# Reshaping a nanobody against a VVA0879 family protein

The starting design is a nanobody set against a VVA0879 family protein from Ruthenibacterium lactatiformans. All structures and binding effects here come from computation, not laboratory measurement. Numbering is sequential along each chain.

Target: MKYKKIQTEQQWLNEGIAKYGAWIPNWRFKCPCCGRINTAEEFDKVGLDVEDASQFCIGNFKKKTGCNYATMRTISRHNEGCRLIRFDDGRRLAVFDFSD

Starting nanobody: QVQLVESGGGPVEAGGSLRLSCAASGRTDGISSMAWFRQAPGKEREFLSVLYRSWSLASIADSVKGRFTMSRDPAKITVYLQMNGLKPEDTAVYYCAARRRGSGGYSDDPEPYGDWGQGTQVTVSS

Here is the predicted structure of the unmutated complex.
Amino acid sequence: MKYKKIQTEQQWLNEGIAKYGAWIPNWRFKCPCCGRINTAEEFDKVGLDVEDASQFCIGNFKKKTGCNYATMRTISRHNEGCRLIRFDDGRRLAVFDFSD
Amino acid sequence: QVQLVESGGGPVEAGGSLRLSCAASGRTDGISSMAWFRQAPGKEREFLSVLYRSWSLASIADSVKGRFTMSRDPAKITVYLQMNGLKPEDTAVYYCAARRRGSGGYSDDPEPYGDWGQGTQVTVSS
């Protein structure tokens, strides 16, 4: 199983801050399935948890926008476009890559 | 609903520090974010900071960046606002607010937040 990057939560957050600043609604996530750039702001606007922008393409929640890909539901198919985040409590989470 | 109780306000000299606390109780499992706002006399409520449900990073308004930080306890039922380098312009009632999943809108607008504390007065003397 191959991920683009494996990081601790702190490493991941530091990278996001360096790219987008600390205003999380500005953060941009690239769906590895359809290539759509999903922003935390667009999740915020529709009352979804902003953290879901890193795990779900917005098409799971809006018609005719993006696709229905989700990292934690779709095993291994697009992992090379995703990152694996390791948390201090031993949890692991596959997230979308940042938009470069 | 969610009940929010702020504490830690009071008088402080310019340059000083205060730590505000907001204890949440009730149906907290539906909260998607918690935020701090303040309201000075005669002004509209001003957004200060927000913490989202699972992420460890607070988003802070530019006006207080570098001076204020927001955090939560490990149990995630209490949030804090650490205020350093206080100025007379920071004099206001400080409010804690909670936003439930499903409330659409911007995190820095007060409208999406359905639950508010009573506020705690911070008074900064010169």

The binder's CDR2 loop lies against a largely hydrophobic target surface including Trp12, Leu13 and Ile24. Its CDR3 forms salt bridges with target Asp44, Asp49 and Asp52, while framework Phe47 rests on target Trp23. Each mutant is made from the working design, the best so far.

## 1. R101V

Problem: Arg101 in CDR3 forms salt bridges with target Asp49 and Asp52. Does R101V favor or disfavor complex formation?

Solution: It is strongly favored in the prediction, and this becomes the working design. Valine only grazes target Gly47 and Asp49, but binder Arg53 and Trp55 gain polar contacts with target Glu51. The lost bridges may have barely repaid the cost of stripping water from their charges.

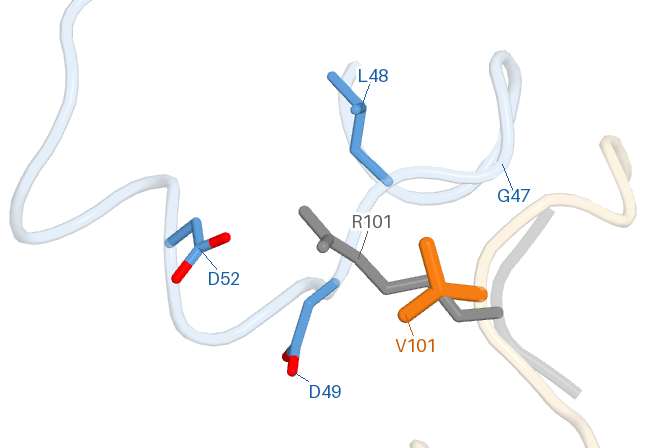
R101V (old side chain gray, new orange) beside target Gly47, Leu48, Asp49 and Asp52 (blue). Dashes in these pictures mark polar contacts in a single prediction; the text counts only contacts that most of the models share.

## 2. S54F/W55L/R99Y

Problem: In CDR2, Ser54 and Trp55 hydrogen-bond to target Glu51, and Trp55 packs against target Trp12 and Ile24. Arg99 in CDR3 pairs with target Asp44. Would S54F/W55L/R99Y bind more weakly or more strongly?

Solution: More strongly, by prediction, and all three replacements are kept. The pose shifts: Phe54 meets target Glu51 and Leu93, Leu55 meets target Glu9, Trp12 and Phe87, and Tyr99 hydrogen-bonds to target Asp44. New hydrophobic packing plausibly helps, though no single replacement can be credited.

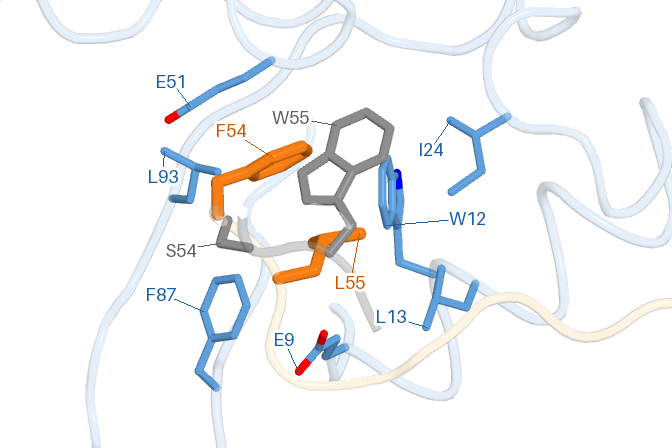
W55L and S54F with target Trp12, Glu51, Phe87 and Leu93.

## 3. Y99R

Problem: Binder Tyr99 hydrogen-bonds to target Asp44 and packs against Asp49. Can Y99R be regarded as beneficial?

Solution: No, it is predicted to be very detrimental, leaving no reliable pose. Arginine complements the nearby acids in charge, but the shifted interface seems to need tyrosine's shape.

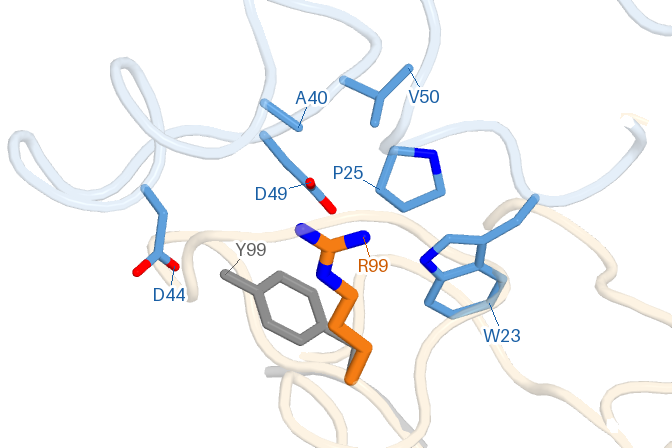
Y99R, superposed near target Asp44 and Asp49.

## 4. L57D

Problem: Leu57 in CDR2 lies against target Glu9, Gln10 and Leu13. Would L57D make a stronger or weaker binder?

Solution: Much weaker, the model suggests, with no dependable placement. Aspartate probably sacrifices hydrophobic packing while bringing negative charge near target Glu9.

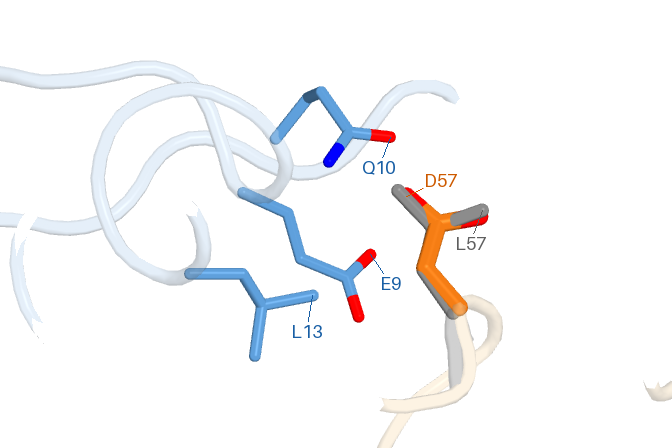
L57D, superposed beside target Glu9, Gln10 and Leu13.

## 5. F54L

Problem: Binder Phe54 packs against target Glu51 and Leu93. What is the binding verdict on F54L?

Solution: Unfavorable: predicted binding is far weaker and the pose uncertain. Leucine is also hydrophobic, so the ring's broad, flat face probably matters.

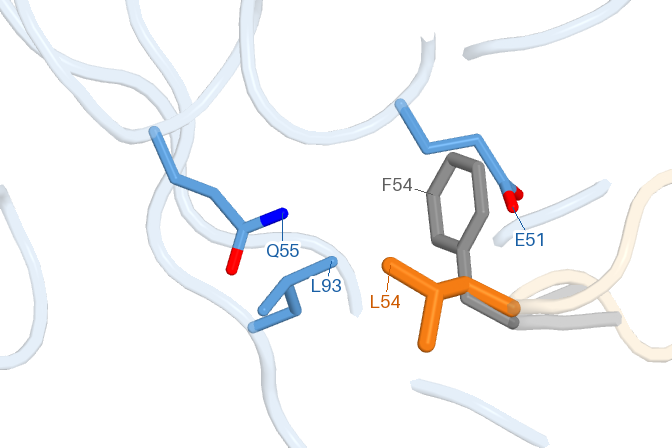
F54L with target Glu51, Gln55 and Leu93.

## 6. F54N/Y99R/V101R

Problem: Binder Phe54 touches target Glu51 and Leu93, Tyr99 engages target Asp44, and Val101 now packs on target Gly47 and Leu48. Is complex formation favored by F54N/Y99R/V101R?

Solution: The prediction strongly disfavors it. In a shifted pose, Asn54 hydrogen-bonds to target Glu51, and the arginines pair with target Asp44 and Asp49. These polar contacts apparently cannot replace the lost packing, though the blame cannot be apportioned.

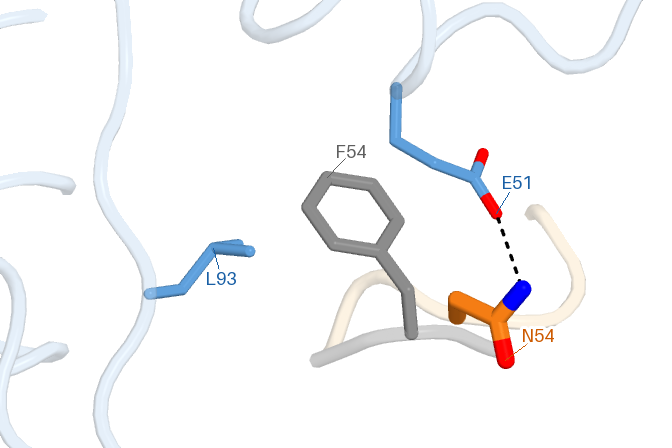
F54N with target Glu51 and Leu93.

## 7. S56P

Problem: The backbone of Ser56 in CDR2 hydrogen-bonds to target Glu9. Would S56P bind more weakly or more strongly?

Solution: Far more weakly, by prediction, and no convincing pose emerges. Proline lacks a backbone NH and restricts the loop, either of which could break this contact.

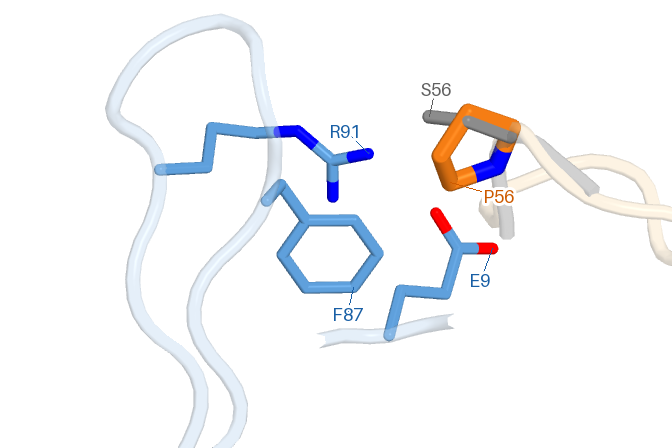
S56P, superposed near target Glu9, Phe87 and Arg91.

## 8. S103T

Problem: Ser103 in CDR3 only brushes target Asp44. Is S103T beneficial for engaging the target?

Solution: No, it is modelled as detrimental. Threonine makes no lasting contact, while binder Val50 loses target Trp23 and binder Tyr106 loses target Ala40. Its branched side chain may disturb the loop.

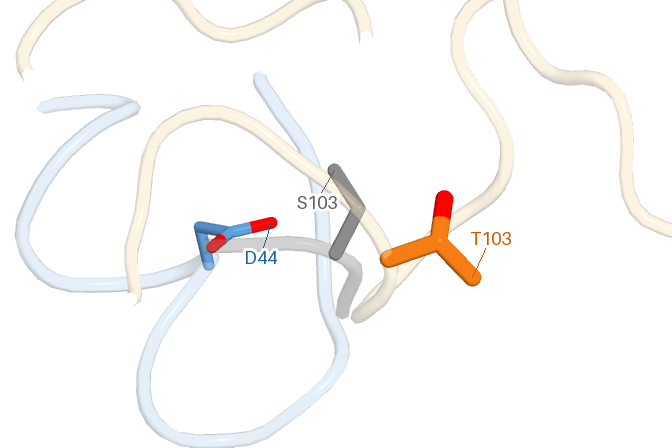
S103T near target Asp44.

## 9. L55I/Y99F/Y106A

Problem: Binder Leu55 contacts target Glu9, Trp12 and Phe87, and Tyr99 hydrogen-bonds to target Asp44. Tyr106 in CDR3 covers target Pro25, Ala40, Glu41 and Asp44 and hydrogen-bonds to Asp49. Would you call L55I/Y99F/Y106A stronger or weaker?

Solution: Much weaker in the prediction, without a trustworthy pose. Two hydroxyls and a ring disappear while residue 55 changes shape, and any of these could be responsible.

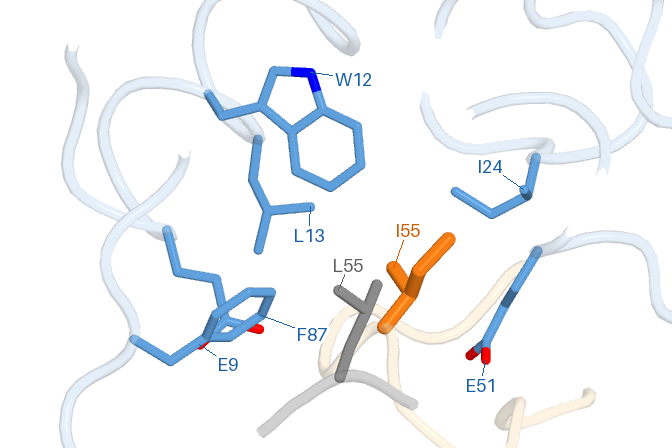
L55I with target Glu9, Trp12 and Phe87.

## 10. F54Y

Problem: Besides packing on target Glu51 and Leu93, binder Phe54 makes a backbone hydrogen bond to target Arg91. What is the verdict on F54Y?

Solution: Unfavorable, with weaker predicted binding. Tyrosine keeps the same contacts, so they do not explain the loss. Its hydroxyl may be costly to bury.

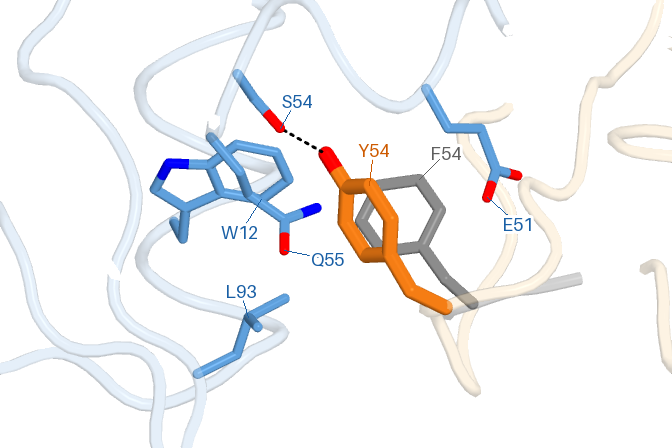
F54Y with target Trp12, Glu51 and Leu93.

## 11. G102N/G104P/P112N

Problem: In CDR3, Gly102 and Gly104 skim target Asp44, Gly102 also grazes target Gly47, and Pro112 rests on target Trp23. Does G102N/G104P/P112N favor or disfavor the complex?

Solution: It is heavily disfavored in the model, which finds no secure pose. Exchanging glycines and prolines alters the shapes a backbone can adopt, so the loop may be distorted.

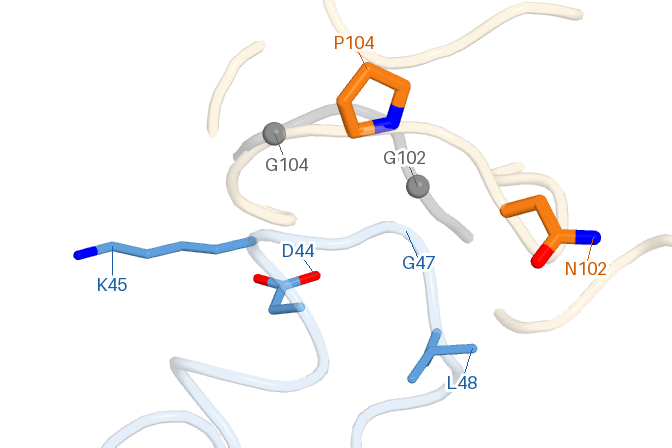
G102N and G104P near target Asp44, Lys45 and Gly47.

## 12. S107R

Problem: Ser107 in CDR3 lightly touches target Glu41. Would S107R weaken or strengthen binding?

Solution: It is expected to weaken it greatly, and the placement becomes unreliable. Despite the neighboring acid, there may be too little room for arginine.

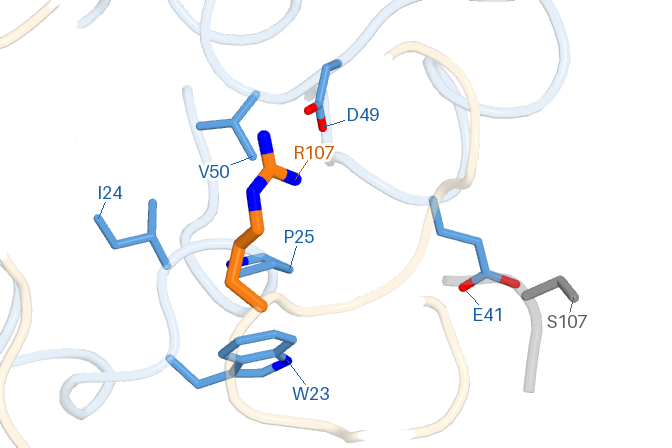
S107R, superposed near target Trp23, Pro25 and Glu41.

## 13. L57Y

Problem: Binder Leu57 packs along the target helix bearing Glu9, Gln10 and Leu13. Can L57Y be considered beneficial?

Solution: No, it is computed to be highly detrimental, with no well-defined pose. Since aspartate also fares badly, this spot seems to need both leucine's size and its nonpolar character.

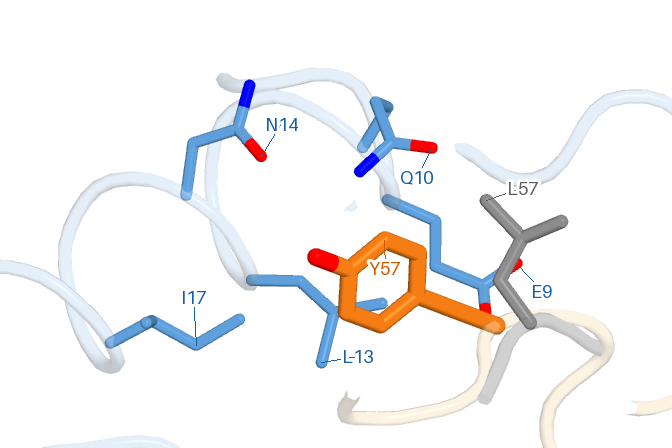
L57Y, superposed beside target Glu9, Gln10 and Leu13.

## 14. D109Y

Problem: Asp109 in CDR3 has no persistent target contact. Would D109Y give a stronger or weaker binder?

Solution: Stronger, according to the prediction, and it joins the working design. Tyr109 packs against target Trp23, although binder Phe37 loses that contact. Trading an idle charge for aromatic packing likely explains the gain.

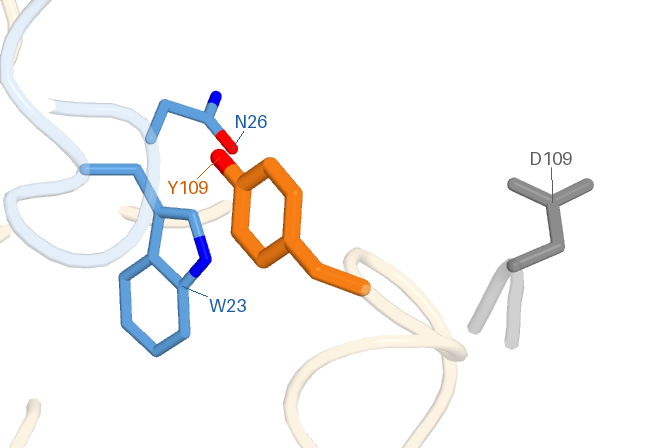
D109Y, superposed near target Trp23 and Asn26.

## 15. F54Y/G102Y/Y109V

Problem: Binder Phe54 now contacts target Val50, Glu51 and Leu93, Gly102's backbone hydrogen-bonds to target Asp44, and Tyr109 lies on target Trp23. What is the verdict on F54Y/G102Y/Y109V?

Solution: Very unfavorable for predicted binding. The pose shifts and Tyr54 gains a hydrogen bond to target Ser54, but Tyr102 loses the Asp44 bond and Val109 misses Trp23. F54Y alone was harmful earlier, and these losses probably compound it.

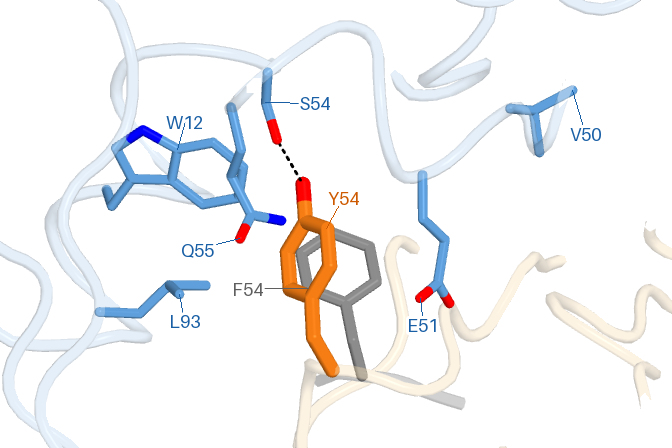
F54Y with target Val50, Glu51, Ser54 and Leu93.

## 16. Y109E

Problem: Binder Tyr109 packs against target Trp23. Is complex formation favored or disfavored by Y109E?

Solution: Sharply disfavored, the model indicates. Glutamate holds no target contact, and binder Tyr106 loses its hydrogen bond to target Asp49. Like aspartate and valine, glutamate presumably cannot substitute for the ring.

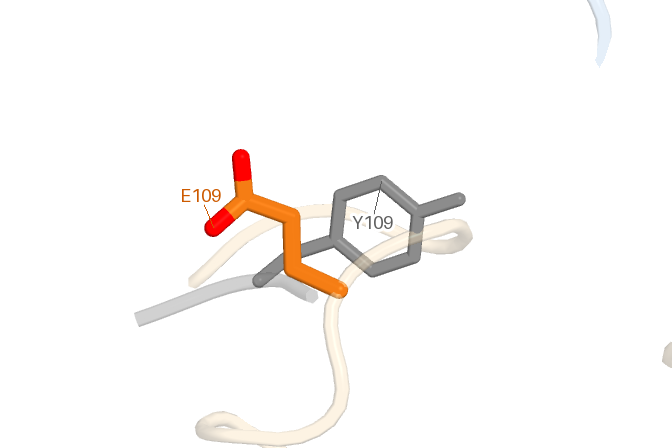
Y109E in superposition, with no target residue close enough to draw.

## 17. S59P

Problem: Ser59 in CDR2 hydrogen-bonds to the backbone of target Ala22 and touches Ile24. Would S59P bind more weakly or more strongly?

Solution: More weakly, by prediction. Proline packs against target Leu13, Ile17, Ala22 and Ile24 but forfeits the hydrogen bond, which seems to be worth more than the extra contacts.

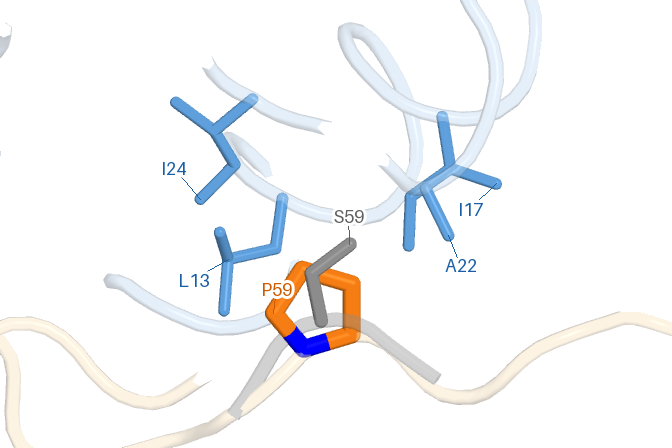
S59P with target Leu13, Ile17, Ala22 and Ile24.

## What this target wants

The best design carries S54F/W55L/R99Y/R101V/D109Y and is predicted to bind far better than the start, with a confidently modelled interface.

Final nanobody: QVQLVESGGGPVEAGGSLRLSCAASGRTDGISSMAWFRQAPGKEREFLSVLYRFLSLASIADSVKGRFTMSRDPAKITVYLQMNGLKPEDTAVYYCAAYRVGSGGYSDYPEPYGDWGQGTQVTVSS

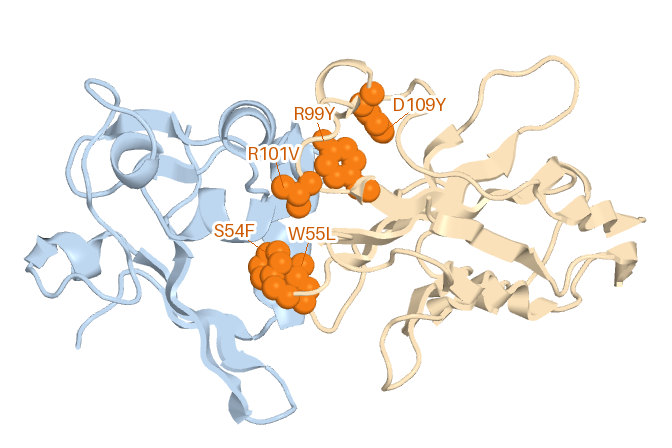
The final complex, with the target pale blue, the binder pale orange and changed side chains as orange spheres.

In CDR2, the predictions favor closely fitted hydrophobic residues: Phe54 against target Glu51 and Leu93, Leu55 against target Trp12 and Phe87, and Leu57 against target Leu13. Binder Ser56 and Ser59 add hydrogen bonds to target Glu9 and Ala22.

In CDR3, they favor neutral residues: Tyr99 and Tyr106 hydrogen-bonding to target Asp44 and Asp49, compact Val101 beside target Gly47 and Leu48, and aromatic Tyr109 on target Trp23. Binder positions 102 to 104 and 107 seem best left small, although the glycines were changed only in combination.

The predictions discourage arginine at binder positions 99, 101 and 107 despite the target's acidic patch, acids at 57 and 109, tyrosine at 54 and 57, leucine at 54, and proline at 56 and 59.